# Side-chain replacements in a minibinder against Activating signal cointegrator 1

The target is Activating signal cointegrator 1, modelled with the sequence: MADGGWCLSMHQPWATLLVRGIKRVEGRTWYSSHRGRLWIAAAAKQPSPQEIAEVEAMYRHIYKKDPRFPKDYPTGCLLGCVNMTDCLSQEQFREQFPNTCEESASPFVFICTNAQEMLVKFPMKGKHKISYIDKFLLSLAGPTISCLVRMSKG

The starting minibinder has the sequence: DEDAQYEELASFKIDDIDEIEDIIEILRSMIKQLRRLLEENADDDSPAARKLKRNIKRLLKVILRLLAHFEKKLKKEKAKEAQ

Modelled complex:
């Protein structure tokens, strides 16, 4: 049942940070029962240099060091995927992940692992909630480009 | 193999002109990005770079063939609409 076709749209710079494994959770106001592979798309909105700098500073603070940040944050495209292992309430998140709970204050928190960034991004339109990539795009994304993804966690 | 990858993707029945145009845009973007990656790695002889370049060339073969397939299909579908 672990279908790789579900996709979540996110604003930059958050989207690239997630597929790079720097960002490890995604906060939402709604619960999701989805588990397994989750494709990540970047919404079309361009982040300002100030927005990028603020988010990167937050992660430097969380990690107490300078992670290797991406050189760019492309928009309007499919970026890669993560494995969504759980959807926790904020209370559960603070209880189970006390060292990373600083990362999100949202009512619900998606726990993401095994981040994989595609080296070749697909132009595509974003959506507000988890949606389904059609079968053609999934067939193109999965077998055709899987050999060109960057593994950020072993 | 590349032939099997092409056949699987080409076998999708996609007749909507707007959908075909979207696919063509994706394929053209992929080709541009893949060629850029080859250029960026042209002088890198490391084992990792050689493997990457081989994978890119194999993928380009499939993507170029798919582009031709969908460009032909678009022309055919537009001709039907003009009737």
């Amino acid at each position: 049942m672990a279908d790789g076709g579900w996709c979540l749209s996110m604003h930059q710079p958050w989207a690239t940070l997630l597929v790079r494994g720097i960002k490890r959770v995604e906060g939402r106001t709604w619960y999701s029962s989805h588990r397994g592979r989750l494709w990540i798309a970047a919404a079309a909105k361009q982040p300002s240099p100030q927005e990028i700098a603020e988010v990167e500073a937050m992660y430097r603070h969380i990690y107490k060091k300078d992670p290797r940040f991406p050189k760019d944050y492309p928009t309007g495209c499919l970026l890669g995927c993560v494995n969504m292992t759980d959807c926790l309430s904020q209370e559960q998140f603070r209880e189970q992940f006390p060292n990373t709970c600083e990362e999100s204050a949202s009512p619900f928190v998606f726990i993401c692992t095994n981040a994989q960034e595609m080296l070749v991004k697909f132009p595509m339109k974003g959506k507000h909630k988890i949606s389904y990539i059609d079968k053609f795009l999934l067939s193109l994304a999965g077998p055709t480009i899987s050999c060109l993804v960057r593994m950020s966690k072993g | 193999d590349e032939d099997a990858q092409y056949e699987e993707l080409a076998s999708f029945k996609i007749d909507d002109i707007d959908e075909i145009e979207d696919i063509i845009e994706i394929l053209r973007s992929m080709i541009k990005q893949l060629r850029r990656l080859l250029e960026e790695n042209a002088d890198d002889d490391s084992p990792a770079a050689r493997k990457l370049k081989r994978n890119i060339k194999r993928l380009l073969k499939v993507i170029l063939r798919l582009l031709a397939h969908f460009e032909k299909k678009l022309k055919k579908e537009k001709a039907k609409e003009a009737q």

All structures and binding outcomes described here are predictions drawn from a modelled interface, not measurements.

## The second helix and the target's Pro123 loop

The first design carries Ile26Val, and predicted binding is essentially unchanged. Binder position 26, in the second helix, rests against Phe122 and Pro123 in a target loop, and valine reaches both as isoleucine does. The extra carbon of isoleucine therefore seems dispensable. The starting sequence remains the current lead, the design on which the next replacement is made.

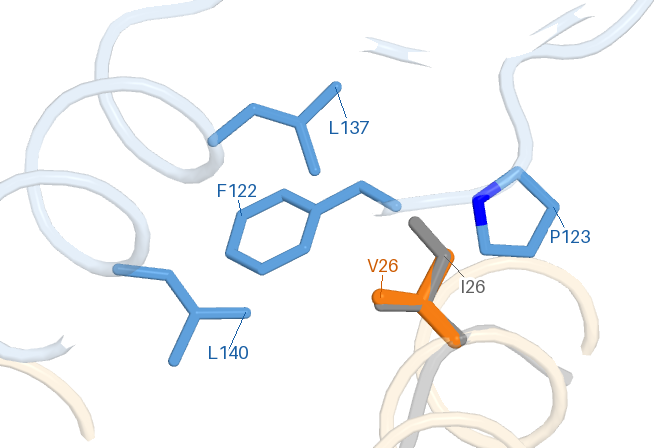
Ile26Val, with the old side chain in gray, the new one in orange, and target Phe122, Pro123, Leu137 and Leu140 in blue. Dashes in these pictures mark polar contacts in a single prediction; a bond that most other predictions lack is treated as absent in the text.

With Ser29Trp, a turn further along the helix, the modelled interaction gets weaker. Serine lies against target Pro123, whereas tryptophan also covers Val120 and Lys121. Elsewhere, binder Gln5 gains contact with target Pro143, and binder Phe12 and Lys13 engage target Tyr132. However, binder Ile26 leaves target Phe122, and binder Gln33 loses its hydrogen bond to the target's Lys121 backbone. The large ring may fit only by disturbing its neighbours, and serine stays.

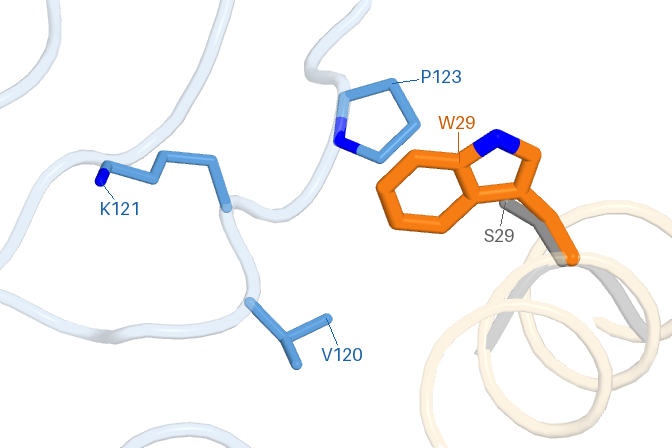
Ser29Trp beside target Val120, Lys121 and Pro123, with the old binder laid onto the new pose.

Ile26Glu + Ile63Val gives a far poorer predicted binder and is discarded. In the current lead, Ile26 covers target Phe122 and Pro123, while Ile63, in the third helix, only grazes target Leu140. The new design cannot be placed reliably on the target, so its contacts are unknown. A carboxylate against a nonpolar patch is a plausible cause, although the two replacements are not separated.

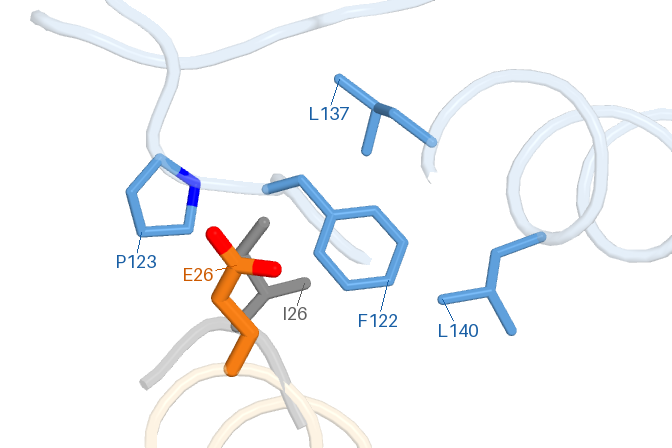
Ile26Glu with target Phe122, Pro123, Leu137 and Leu140.

## The surface around target Pro143

For Gln5Met + Asp22His, predicted binding is improved. Gln5, in the binder's first helix, only brushes target Pro143, whereas methionine settles against it, as suits a flexible nonpolar chain beside a proline ring. In the second helix, Asp22 has no lasting target contact, and histidine lightly touches target Pro123. Binder Ile14 loses its packing against target Phe136, and binder Glu19 no longer lies near the like charge of target Asp134. Neither replacement can be credited alone, and both enter the current lead.

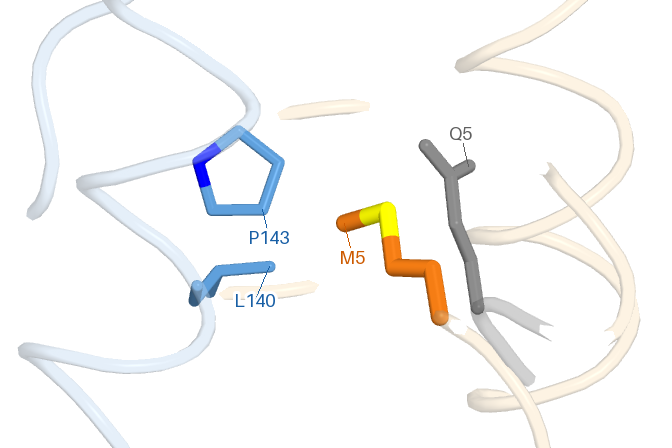
Gln5Met beside target Leu140 and Pro143.

Leu59Met, in the third helix, makes the modelled interaction stronger and is carried forward. Leucine contacts target Leu148, and methionine keeps that contact while also reaching target Pro143. Its longer, unbranched chain probably spans the two nonpolar residues more easily, enough to outweigh the lost contact between binder Ile56 and target Leu148.

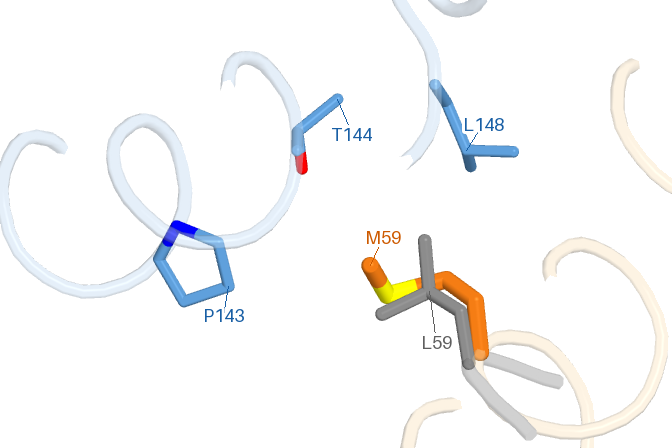
Leu59Met among target Pro143, Thr144 and Leu148.

## The helical face at target Phe136, Ser139 and Leu140

Glu8Val + Leu9Phe, in the first helix, is computed to be unfavorable and is not kept. Glu8 forms a hydrogen bond to target Ser139, while valine has no consistent target partner. Phenylalanine at position 9 meets the same target residues as leucine, namely Phe136, Ser139 and Leu140, and binder Ile26 loses contact with target Phe122. The cost could come from the missing hydrogen bond, the bulkier ring or both.

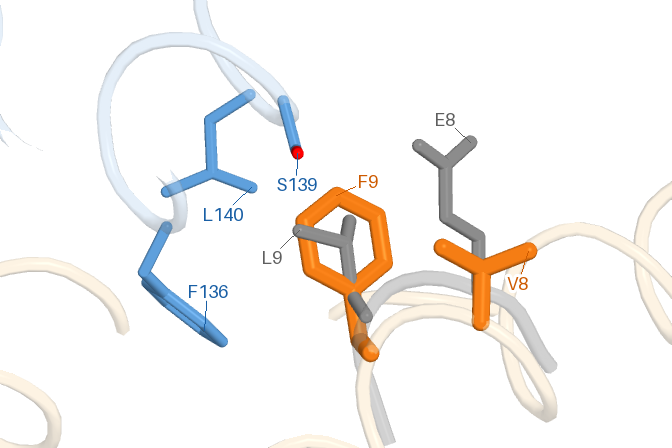
Glu8Val + Leu9Phe with target Phe136, Ser139 and Leu140.

Ile14Thr leaves predicted binding about where it was, and the current lead stands. In the loop after the binder's first helix, Ile14 by now only skims target Phe136. Threonine makes no persistent contact, and binder Phe12 stops resting on target Ser139. Neither lost contact appears to contribute much.

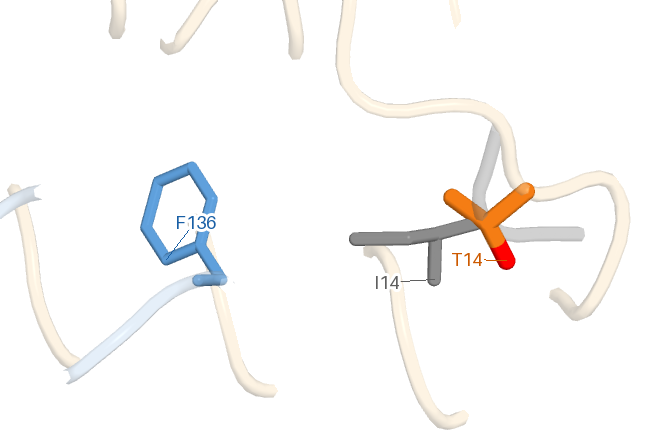
Ile14Thr near target Phe136.

The design with Ile63Ala is a better predicted binder and becomes the current lead. Isoleucine makes marginal contact with target Leu140 and alanine has no steady contact, so the position's own contacts do not explain the gain. Binder Met5, however, now lies against Leu140, and the smaller residue may let the helices settle more closely around it. The result also suggests that Ile26Glu, more than the trimming of position 63, harmed the earlier pair.

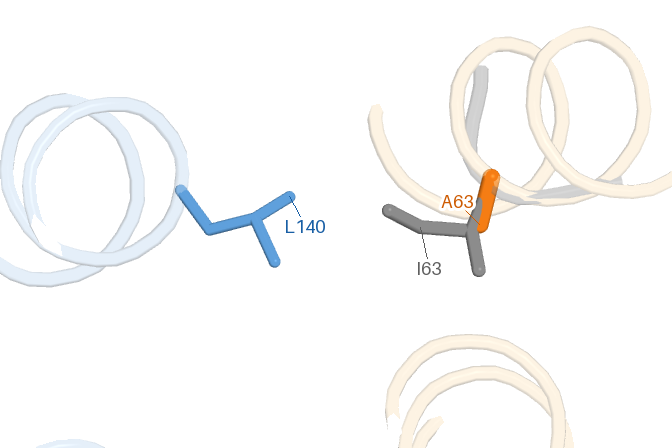
Ile63Ala near target Leu140.

After Ile23Asn, in the second helix, predicted binding is effectively unchanged. Asparagine sits against target Phe136 as isoleucine does, and binder Leu27 gains contact with target Leu140. That gain may offset the poorer match of a polar amide to a nonpolar surface, or the site may simply be tolerant. The current lead keeps isoleucine.

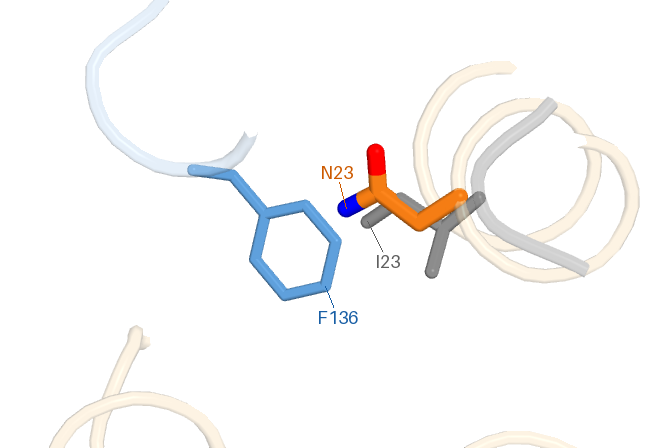
Ile23Asn beside target Phe136.

Phe12Tyr is computed to be about neutral and is not adopted. From the binder's loop, either ring lies across target Lys135, Phe136 and Ser139, and tyrosine adds a hydrogen bond to Ser139. A hydroxyl gives up interactions with water to form such a bond, which may explain why it brings no clear benefit.

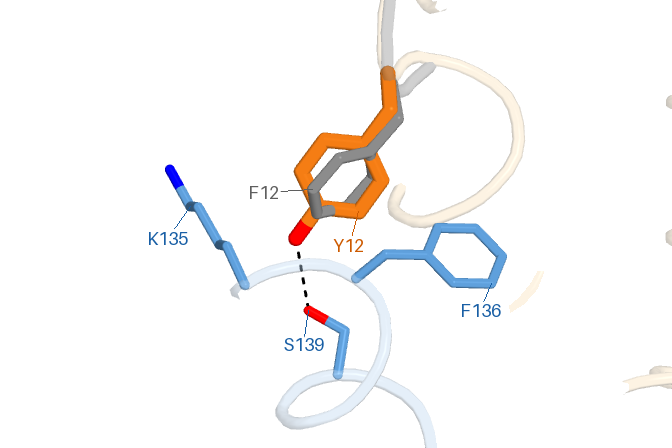
Phe12Tyr with target Lys135, Phe136 and Ser139.

With Leu9Gln, predicted binding is greatly reduced. Glutamine retains leucine's contacts with target Phe136, Ser139 and Leu140 and adds a hydrogen bond to the Ser139 backbone. Around it, though, binder Met5 and Met30 both lose target Leu140, and binder Glu8 loses its bond to Ser139. Leu9 appears to hold together a hydrophobic cluster in which an amide is costly to bury, and it is retained.

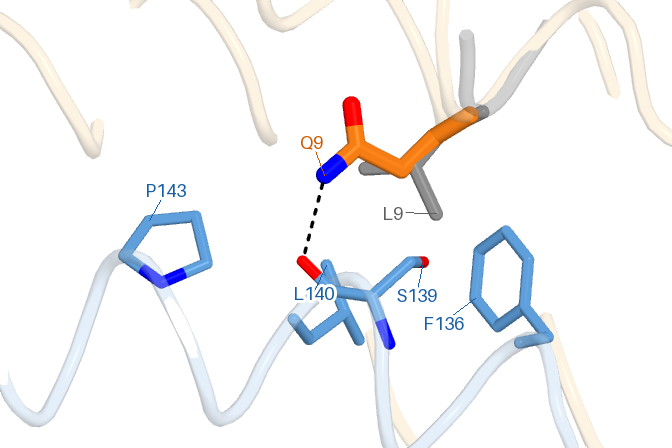
Leu9Gln among target Phe136, Ser139, Leu140 and Pro143.

## The target's Leu119 to Pro123 loop and the Ser139 contact

Met30Tyr + Leu37Tyr, both in the second helix, makes the modelled interaction much weaker. Tyr30 keeps methionine's contacts with target Val120, Phe122 and Leu140 and adds a hydrogen bond to target Thr144, while Tyr37 meets target Leu119 as leucine does. Binder Leu52 and Ile56 gain contact with target Leu148, but binder Met5 loses target Leu140. A rigid ring may crowd the space between the target's loop and helix, although either tyrosine could be responsible. Neither is carried forward.

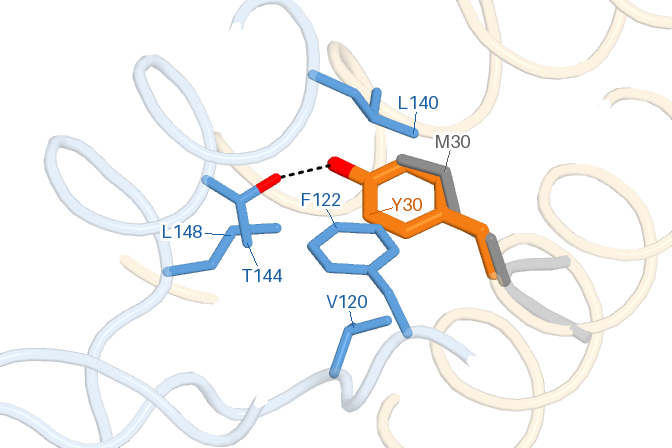
Met30Tyr among target Val120, Phe122, Leu140, Thr144 and Leu148.

Glu8Phe yields a poorer predicted binder, so glutamate stays. Its hydrogen bond to target Ser139 gives way to a glancing touch from the ring, and renewed contact between binder Ile26 and target Pro123 does not compensate. Together with the earlier design containing Glu8Val, this suggests that position 8 is better served by a polar partner for the serine than by a hydrophobic group.

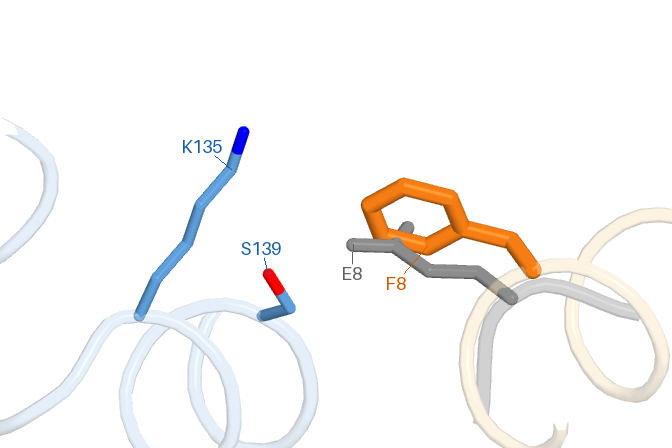
Glu8Phe beside target Lys135 and Ser139.

For Ser29Ala, predicted binding is practically unchanged, and the current lead is retained. Alanine rests on target Pro123 just as serine does. The hydroxyl thus seems unnecessary, and the small size shared by the two residues probably matters more.

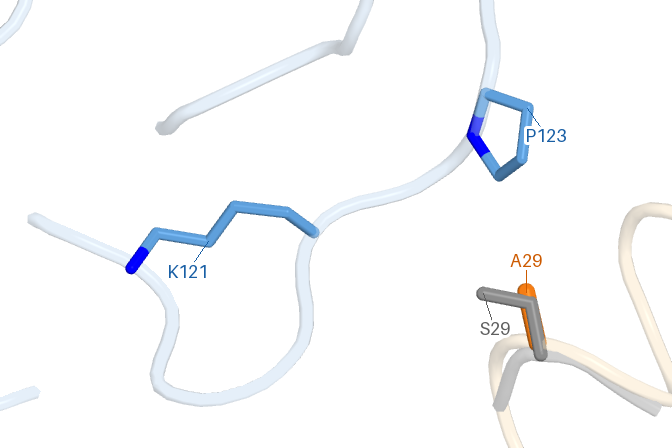
Ser29Ala beside target Lys121 and Pro123.

Leu37Glu reduces predicted binding and is set aside. Glutamate still contacts target Leu119 and forms a salt bridge with target Arg150, while binder Ile56 gains contact with target Leu148. These additions do not account for the decline. A salt bridge exposed to water is often worth little, and it may not repay the loss of a leucine-to-leucine hydrophobic contact.

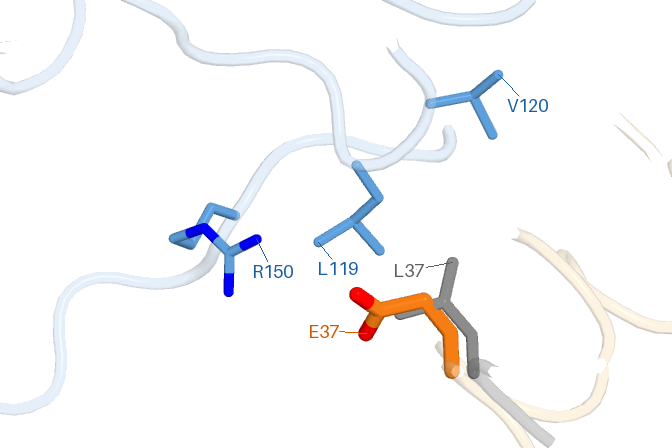
Leu37Glu with target Leu119, Val120 and Arg150.

Ser29Lys is computed to be strongly unfavorable, and serine is kept. Both residues lie against target Pro123, so the contacts alone offer no explanation. Since alanine is tolerated and tryptophan is not, limited room is a reasonable inference, and repulsion from nearby target Lys121 may add to the penalty for lysine.

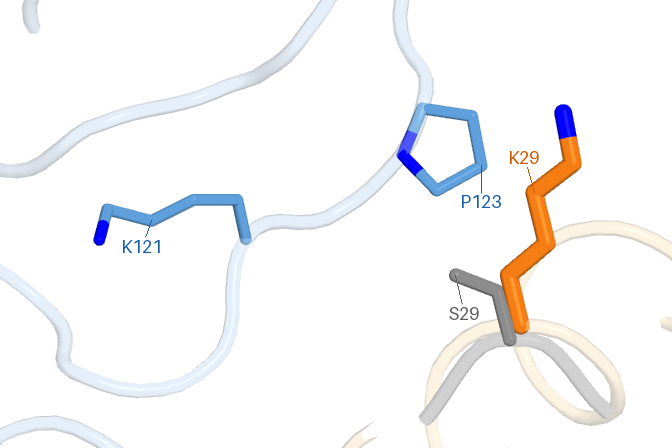
Ser29Lys beside target Lys121 and Pro123.

## The interface as a whole

The best design overall carries Gln5Met + Asp22His + Leu59Met + Ile63Ala. It is a far better predicted binder than the starting design, and its interface is modelled with confidence.

Its sequence is: DEDAMYEELASFKIDDIDEIEHIIEILRSMIKQLRRLLEENADDDSPAARKLKRNIKRMLKVALRLLAHFEKKLKKEKAKEAQ

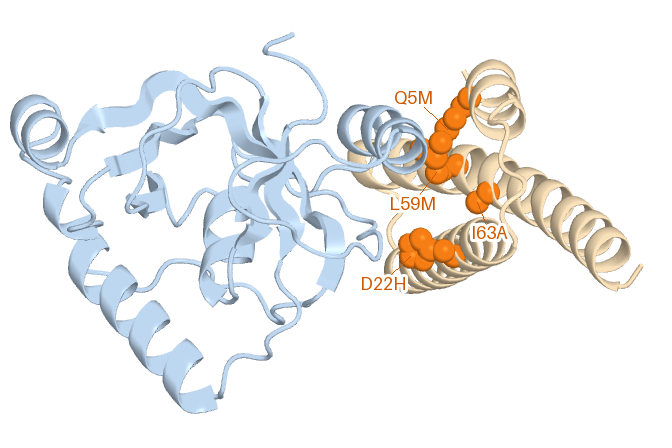
The whole final complex, with the target in pale blue, the binder in pale orange and the side chains that differ from the start as orange spheres.

The predictions favor a binder that covers the target's helical face, from Phe136 to Pro143, and the neighbouring Leu119 to Pro123 loop with closely fitted nonpolar side chains. Binder Leu9 is the clearest anchor. Around it, binder Met30 spans target Val120, Phe122 and Leu140, while binder Phe12, Ile23 and Phe70 surround target Phe136. Flexible methionine is favored near target Pro143, directly at binder position 59 and, in combination with His22, at position 5. Leucine suits position 37 opposite target Leu119, and small residues suit positions 29 and 63.

The favored design also keeps hydrogen bonds from binder Glu8 to target Ser139, and from binder Gln33 and Asn55 to the target backbone at Lys121 and Cys147, although only the first is probed directly. Binder Glu19 again lies near target Asp134, a possible repulsion that remains untested. Tyrosine at binder position 12, threonine at 14, asparagine at 23 and valine at 26 are each tolerated without clear gain.

The predictions disfavor a polar amide at binder position 9, a long or bulky residue at 29, a hydrophobic residue at 8 and a negative charge at 37. On the less certain evidence of paired replacements, they also disfavor glutamate at 26 and tyrosines at 30 and 37. No design whose new side chain adds a hydrogen bond or salt bridge improves predicted binding, so on this surface the models appear to reward nonpolar fit above additional polar contacts.